The target is the SH3 domain-binding glutamic acid-rich-like protein from Phlebobranchia, possibly a single domain of it: MGIVVYTTSVFLDKSMRDHQDKVLQFLEVNNIEAEIIDLTMHTSARDVMLERMPEDKKNGKVLPPQVFNGDVYCGSYEDFFLASEEGLPFSFFRIPPPPNSYEEKLLIKKNGCP

The starting design is a 64-residue minibinder: MEEEEDTEDDKILKAIIKPVEKKIAEYLMADPNEANGEAKKLFEKYAKILKAYMAYQKAKKKRQ

Backbone model:
Amino acid sequence: MGIVVYTTSVFLDKSMRDHQDKVLQFLEVNNIEAEIIDLTMHTSARDVMLERMPEDKKNGKVLPPQVFNGDVYCGSYEDFFLASEEGLPFSFFRIPPPPNSYEEKLLIKKNGCP
Amino acid sequence: MEEEEDTEDDKILKAIIKPVEKKIAEYLMADPNEANGEAKKLFEKYAKILKAYMAYQKAKKKRQ
């Protein structure tokens, strides 16, 4: 159905703000529609987010941003960063890369098909 | 901080809101296995305070 990003308006440090901004900037620059849910402004949203997250992702601190596509959990900033390092940021969001993009070509090489 | 040091009242208000922001951040990022109902109630109260502060800042900016 669509990408949802749980965000925060309060940060413990600058690194957290930078990480959240990188995920949001990627969506904006690539014109990817997403629903932004600010956990600071929607106080019941954290419980909904946690209920939707895999149990193994909730064994410790849970840091925004947290990204979903429909009912699929995409991950946090760390997951986005690792996917980006592999050249697969669109795959992190569970959406197809643009036609003729580097990521599309990389996926064709890995999978043997378009 | 676009309009820092506008007034002495603005400086005082920012100093009051900073602990509120810290408490909200601590709750939002806490281990969910350690959460309790009192922490959630406190978070909800502090979030209302932050919302009011943000509305005040937005209204002040719009008047300029």

The site consists mostly of target loops. The binder's first helix lies against a hydrophobic patch that includes target Val10, Leu12, Leu39 and Leu63, and the backbone at its end hydrogen-bonds to target Arg46. The binder's connecting loop follows the target from Lys58 to Val62, while its second helix meets target Thr40, Met41, Thr43 and Asp47.

All structures and effects here come from computation, not experiment. Each mutant is built on, and compared with, the best design so far, called the parent sequence.

## Mutant 1

In this binder, Glu21Phe + Leu28Phe + Pro32Ile + Lys51His reduces predicted binding. In the parent, these positions touch target Val10, Leu39, Val62 and Met41, respectively, and binder Lys51 also hydrogen-bonds to the Met41 backbone. The mutant has no reliable pose, so no single replacement can be blamed.

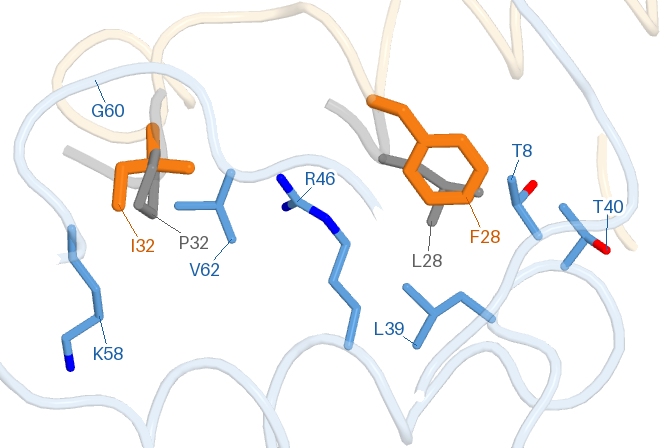
Leu28Phe and Pro32Ile near target Leu39, Arg46 and Val62, with old side chains gray, new ones orange and target residues blue. Dashes in these pictures mark polar contacts in a single prediction; the text follows the consensus of the predictions, so the two can differ.

## Mutant 2

Under Ala25Glu + Glu44Lys + Leu50Val, predicted affinity goes down. In the parent, Ala25 rests against target Val10 and Leu12, Glu44 grazes target Thr43, and Leu50 meets target Thr40. The new contacts are uncertain, but a carboxylate at position 25 probably suits its hydrophobic neighbours poorly.

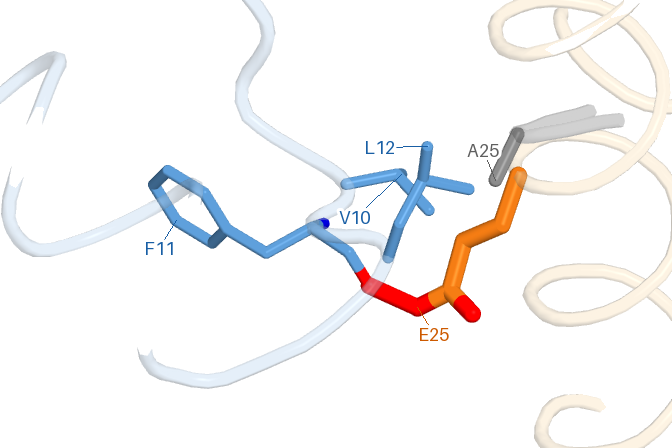
Ala25Glu beside target Val10, Phe11 and Leu12.

## Mutant 3

With Met1Asn + Met29Ala + Ala30Met + Ala47Val, modelled binding improves on the parent sequence. Binder Met29 lies against target Leu12, Met16, Leu63 and Pro64, whereas alanine only brushes this region. Position 30 keeps its backbone hydrogen bond to target Arg46, and position 1 stays outside the interface.

Binder Val47 sits more firmly on target Thr43, and binder Glu26 gains contact with target Leu12. Less bulk at 29 may let the helix settle, though its effect is not isolated. All four replacements are carried forward.

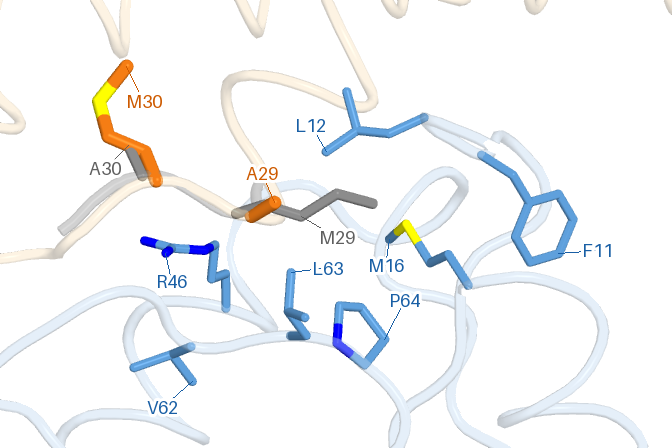
Met29Ala and Ala30Met among target Leu12, Met16, Arg46 and Leu63.

## Mutant 4

Glu21Leu + Ala25Met + Leu28Asp greatly reduces predicted binding. In the parent, Glu21 touches target Val10, Ala25 fits against target Val10, Phe11 and Leu12, and Leu28 meets target Leu39. No dependable pose emerges. Crowding at 25 and burial of a charge at 28 are both plausible causes.

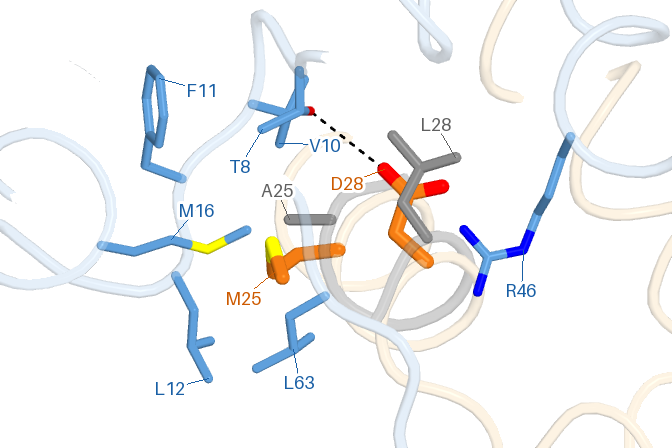
Leu28Asp and Ala25Met near target Val10, Leu12 and Arg46.

## Mutant 5

Under Ala29Arg + Phe43Gly + Val47Pro, computed affinity drops sharply. The parent's Phe43 and Val47 both lean on target Thr43, and its Ala29 lightly touches target Leu12 and Leu63. The mutant cannot be placed confidently. Glycine and proline may destabilize the second helix, while arginine brings charge to a largely nonpolar spot.

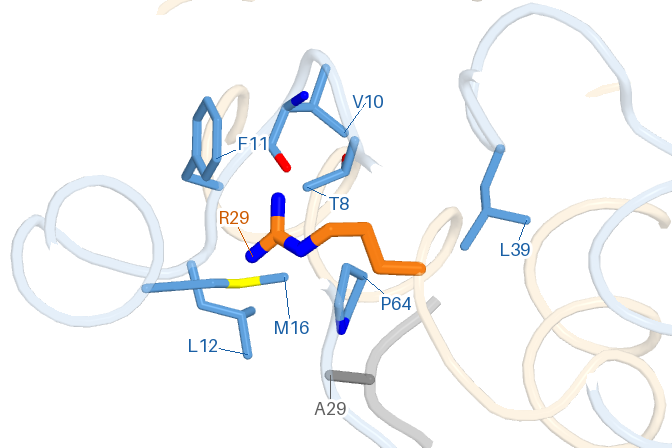
Ala29Arg, laid onto the parent's pose, near target Leu12, Met16 and Pro64.

## Mutant 6

With Val20Ile + Met54Leu + Lys62Ala, predicted binding improves. Binder positions 20 and 62 make no lasting target contact before or after, and Leu54 touches target Met41 less than methionine does. These contacts do not explain the gain. The mutant becomes the parent sequence.

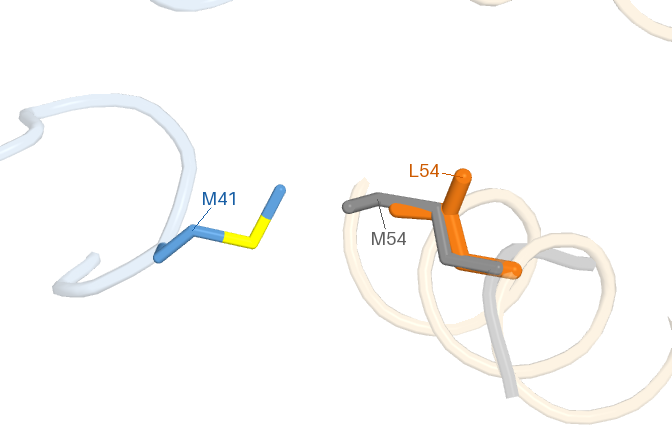
Met54Leu beside target Met41.

## Mutant 7

In this binder, Leu28Asp + Ala29Met strongly reduces expected binding. The parent's Ala29 now shares a main-chain hydrogen bond with target Val62, while its Leu28 still contacts target Leu39. The mutant's pose is uncertain. Because the starting design accommodates Met29, the aspartate is the likelier cause.

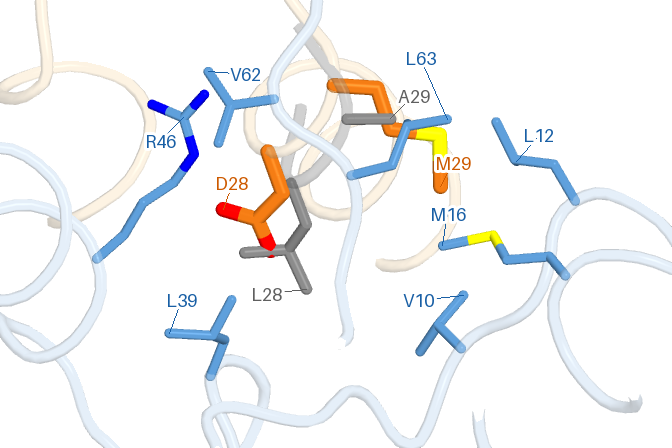
Ala29Met and Leu28Asp near target Leu39, Arg46 and Val62.

## Mutant 8

Under Lys22Asn + Ala25Leu + Ala29Trp, predicted affinity falls steeply. Binder Lys22 only grazes target Leu12, but the alanines lie close against the target, at Val10 to Leu12 and at Val62. Larger side chains may hold the helix away, although there is no trustworthy pose to confirm it.

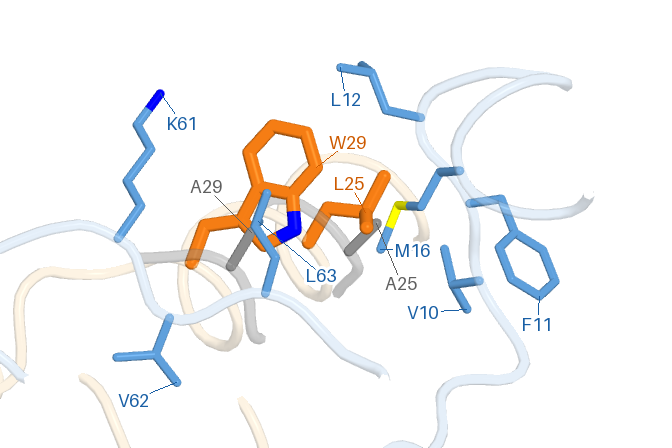
Ala29Trp and Ala25Leu near target Val10, Leu12 and Val62.

## Mutant 9

With Asp31Asn + Pro32Glu + Asn33Tyr + Leu50Phe, modelled binding deteriorates. Several contacts appear: binder Asn31 hydrogen-bonds to the backbone of target Asn59, Glu32 makes a salt bridge and a main-chain hydrogen bond with target Lys58, and binder Phe50 settles on target Val10 and Thr40.

However, position 32 loses proline's contact with target Leu50 and Val62 and puts a negative charge near target Glu55. Position 33 also loses its hydrogen bond to the backbone of target Lys58. The losses apparently outweigh the gains.

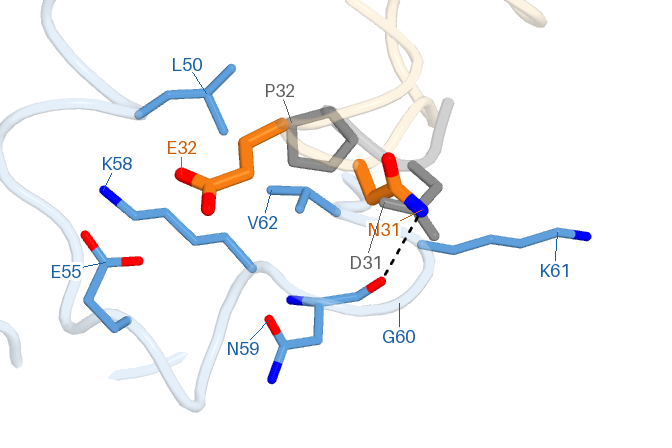
Pro32Glu and Asp31Asn among target Leu50, Glu55, Lys58 and Asn59.

## Mutant 10

Leu28Asp + Asp31Arg greatly weakens predicted binding. The parent's Leu28 contacts target Leu39, and its Asp31 rests on target Gly60. No reliable pose is found. The effect of arginine is unclear, but aspartate again removes a hydrophobic partner for target Leu39.

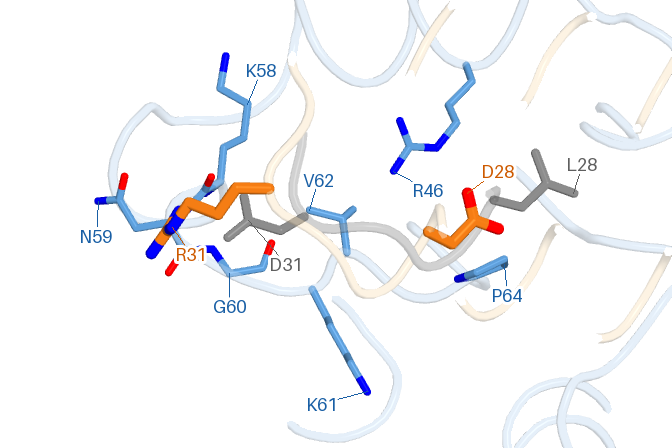
Leu28Asp and Asp31Arg, laid onto the parent's pose, near target Arg46 and Gly60.

## Mutant 11

Under Glu21Asp + Leu28Ala, computed affinity goes far down. Both replacements shorten side chains, which in the parent reach target Val10 and Leu39, respectively, and the new arrangement is unresolved. Since alanine adds no charge, lost hydrophobic volume at 28 may be costly in itself.

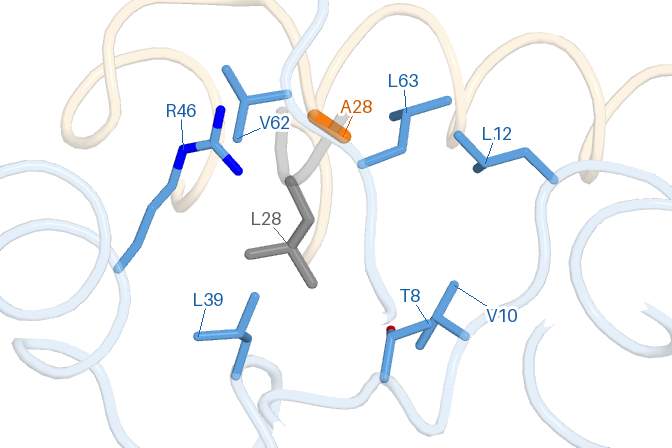
Leu28Ala near target Val10, Leu39 and Arg46.

## Mutant 12

With Glu26Lys + Leu28Ala + Ala29Val + Pro32Glu, predicted binding deteriorates badly. In the parent, these positions engage target Leu12, Leu39, Val62 and Leu50, respectively. Lacking a confident pose, we can only suspect lost nonpolar contact at 28 and 32, or crowding by the branched valine.

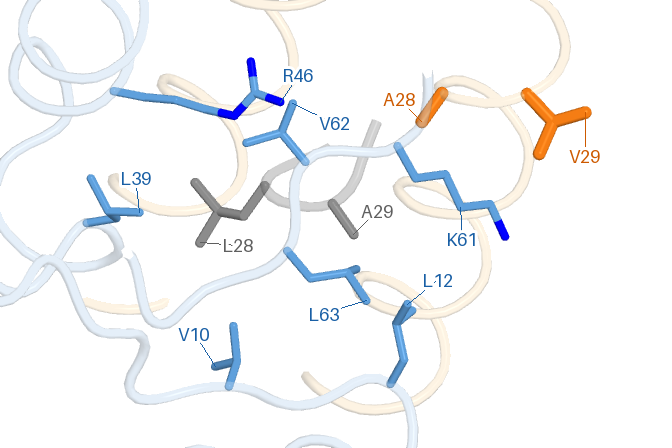
Leu28Ala and Ala29Val, laid onto the parent's pose, near target Leu39 and Val62.

## Mutant 13

In this binder, Leu28Ile + Asn33Gln + Lys40Pro leaves predicted binding about the same. Binder Ile28 keeps the contact with target Leu39 and the backbone bond to target Arg46, and also reaches target Pro64. Position 33 shifts its hydrogen bond from target Lys58 to Asn59, while proline at 40 removes the salt bridge to target Asp47.

Elsewhere, binder Tyr27 gains a backbone bond to target Arg46, and binder Pro32 loses contact with target Lys58. The salt bridge thus seems dispensable, or compensated for. The parent sequence is kept.

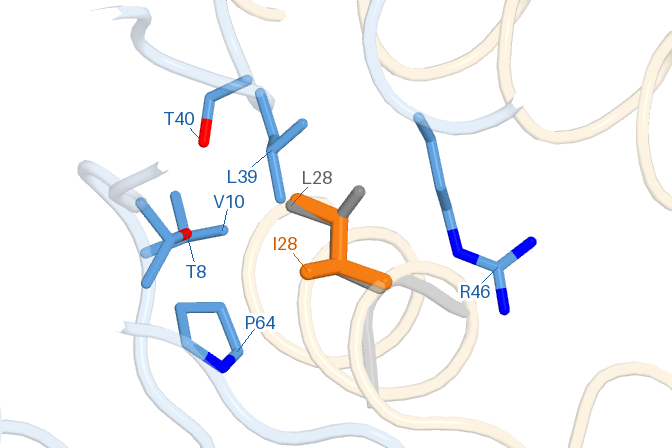
Leu28Ile among target Leu39, Arg46 and Pro64.

## Mutant 14

Under Glu26Ile + Leu28Tyr + Glu44Asn + Leu50Ser, expected affinity drops sharply. The parent's Glu26 and Leu28 lie against target Leu12 and Leu39, while its Glu44 and Leu50 only skim the surface. The mutant's placement is uncertain. Like phenylalanine, tyrosine may be too bulky for position 28.

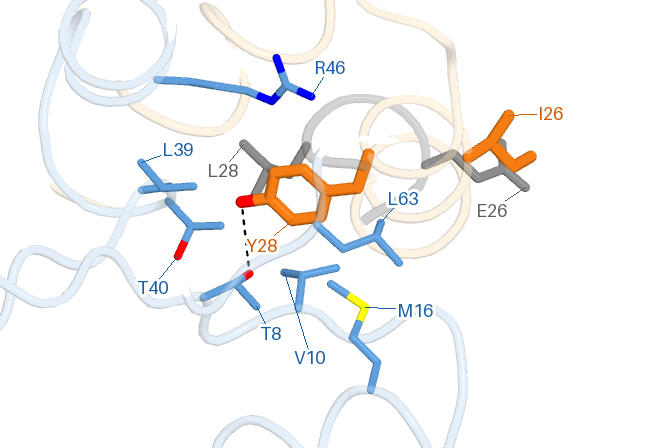
Leu28Tyr and Glu26Ile near target Val10, Leu39 and Arg46.

## Mutant 15

With Glu21Lys + Ala39Leu, computed binding improves on the parent sequence. Binder Lys21 contacts target Val10 as glutamate does, presumably through its methylene groups. Binder position 39 has no steady target contact in either form, but binder Leu28 now also presses against target Arg46. An indirect adjustment is possible, though the contacts leave the cause open. Both replacements are carried forward.

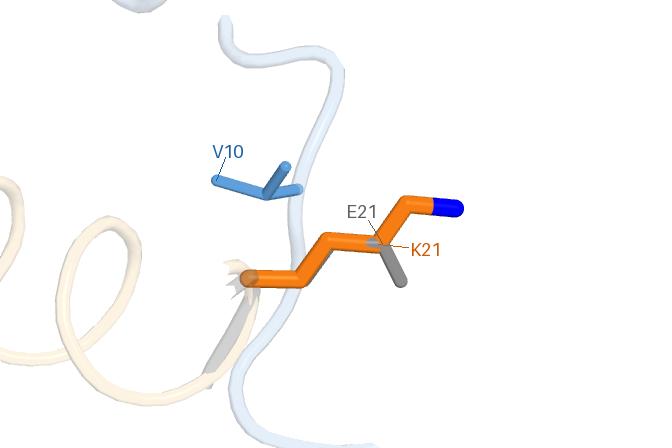
Glu21Lys beside target Val10.

## Mutant 16

Ala25Leu + Tyr27Phe + Glu44Lys + Leu50Ile greatly reduces predicted binding. The parent's Tyr27 lies on target Arg46, and its positions 44 and 50 make only glancing contact. No dependable pose results. Suspicion falls mainly on binder Leu25, which probably overfills the space beside target Val10, Phe11 and Leu12.

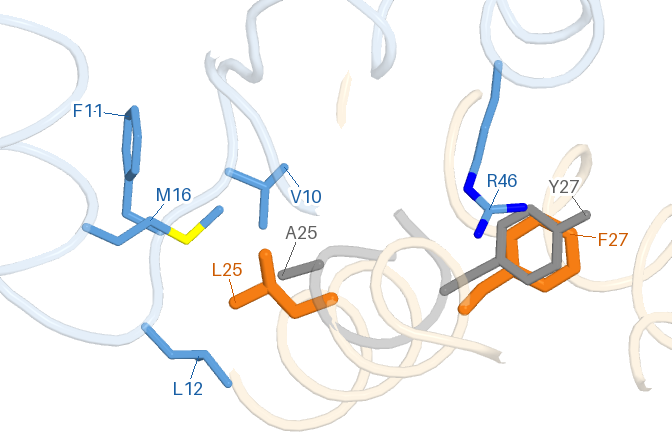
Ala25Leu and Tyr27Phe near target Val10, Phe11, Leu12 and Arg46.

## Mutant 17

Under Ala29Gly + Met30Tyr + Asp31Arg, modelled affinity falls steeply. Binder Tyr30 keeps the backbone bond to target Arg46, and binder Arg31 touches target Lys61 as well as Gly60. But position 29 loses its main-chain bond to target Val62, binder Tyr27 and Leu28 stop packing against target Arg46, and Leu28 also leaves target Thr40. Flexible glycine may loosen the end of the helix.

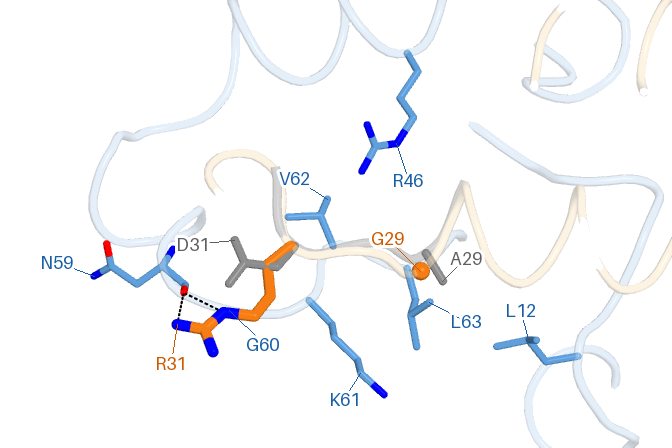
Asp31Arg and Ala29Gly near target Gly60, Lys61 and Val62.

## Mutant 18

With Asn33Ser + Phe43Tyr, predicted binding deteriorates severely. Binder Tyr43 stays on target Thr43 and adds a hydrogen bond to the backbone of target Leu39. Position 33 loses its faint contact with target Lys58 and Asn59, and binder Leu28 no longer packs against target Arg46. Accommodating the hydroxyl may shift the binder, but these modest changes hardly explain so large a drop.

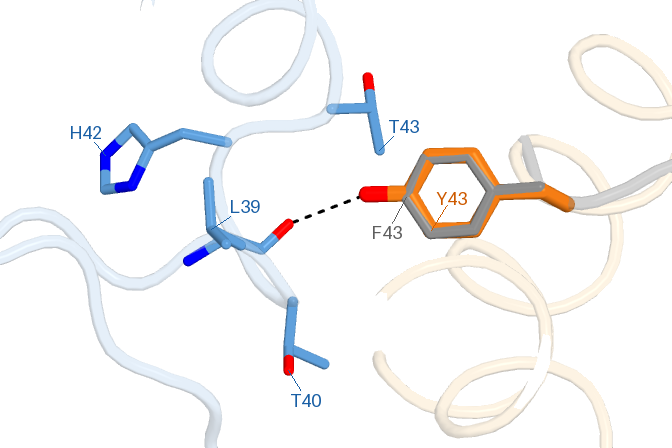
Phe43Tyr beside target Leu39 and Thr43.

## Mutant 19

In this binder, Pro32Ser + Glu44His strongly reduces predicted binding. The parent's Pro32 nestles among target Leu50, Lys58 and Val62, whereas its Glu44 merely brushes target Thr43. The new pose is unreliable, but serine plausibly costs both nonpolar contact and loop rigidity.

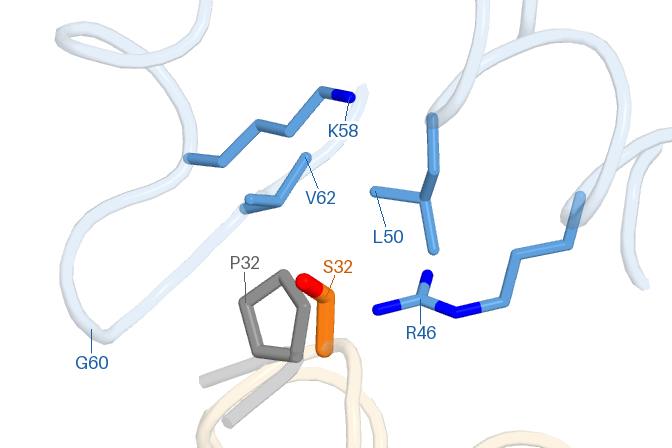
Pro32Ser among target Leu50, Lys58 and Val62.

## The resulting design

The best design is mutant 15, which is predicted to bind far better than the start and inherits the replacements of mutants 3 and 6: NEEEEDTEDDKILKAIIKPIKKKIAEYLAMDPNEANGELKKLFEKYVKILKAYLAYQKAKKARQ

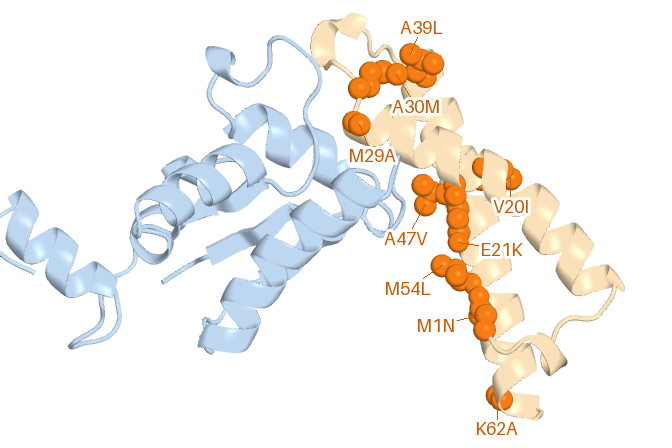
The whole final complex, with the target pale blue, the binder pale orange and side chains that differ from the start as orange spheres.

Every mutant combines replacements, so preferences at single positions are inferences. The predictions favor a close fit at the end of the binder's first helix: alanine at 25 against target Val10, Phe11 and Leu12, leucine or isoleucine at 28 against target Leu39, and alanine at 29. In the best design, the backbone of binder positions 28 to 30 hydrogen-bonds to target Arg46 and Val62.

In the loop, the predictions favor proline at 32 against target Leu50 and Val62. On the second helix, they favor nonpolar phenylalanine at 43 and valine at 47 over target Thr43, with binder Lys51 reaching the backbone of target Met41. Lysine is compatible with position 21, and the salt bridge from binder Lys40 appears optional.

The changes to avoid are larger side chains at 25, charged, small or aromatic ones at 28, bulk or glycine at 29, and loss of proline at 32. An extra hydrogen bond or salt bridge is not expected to help if it comes at the cost of this close packing.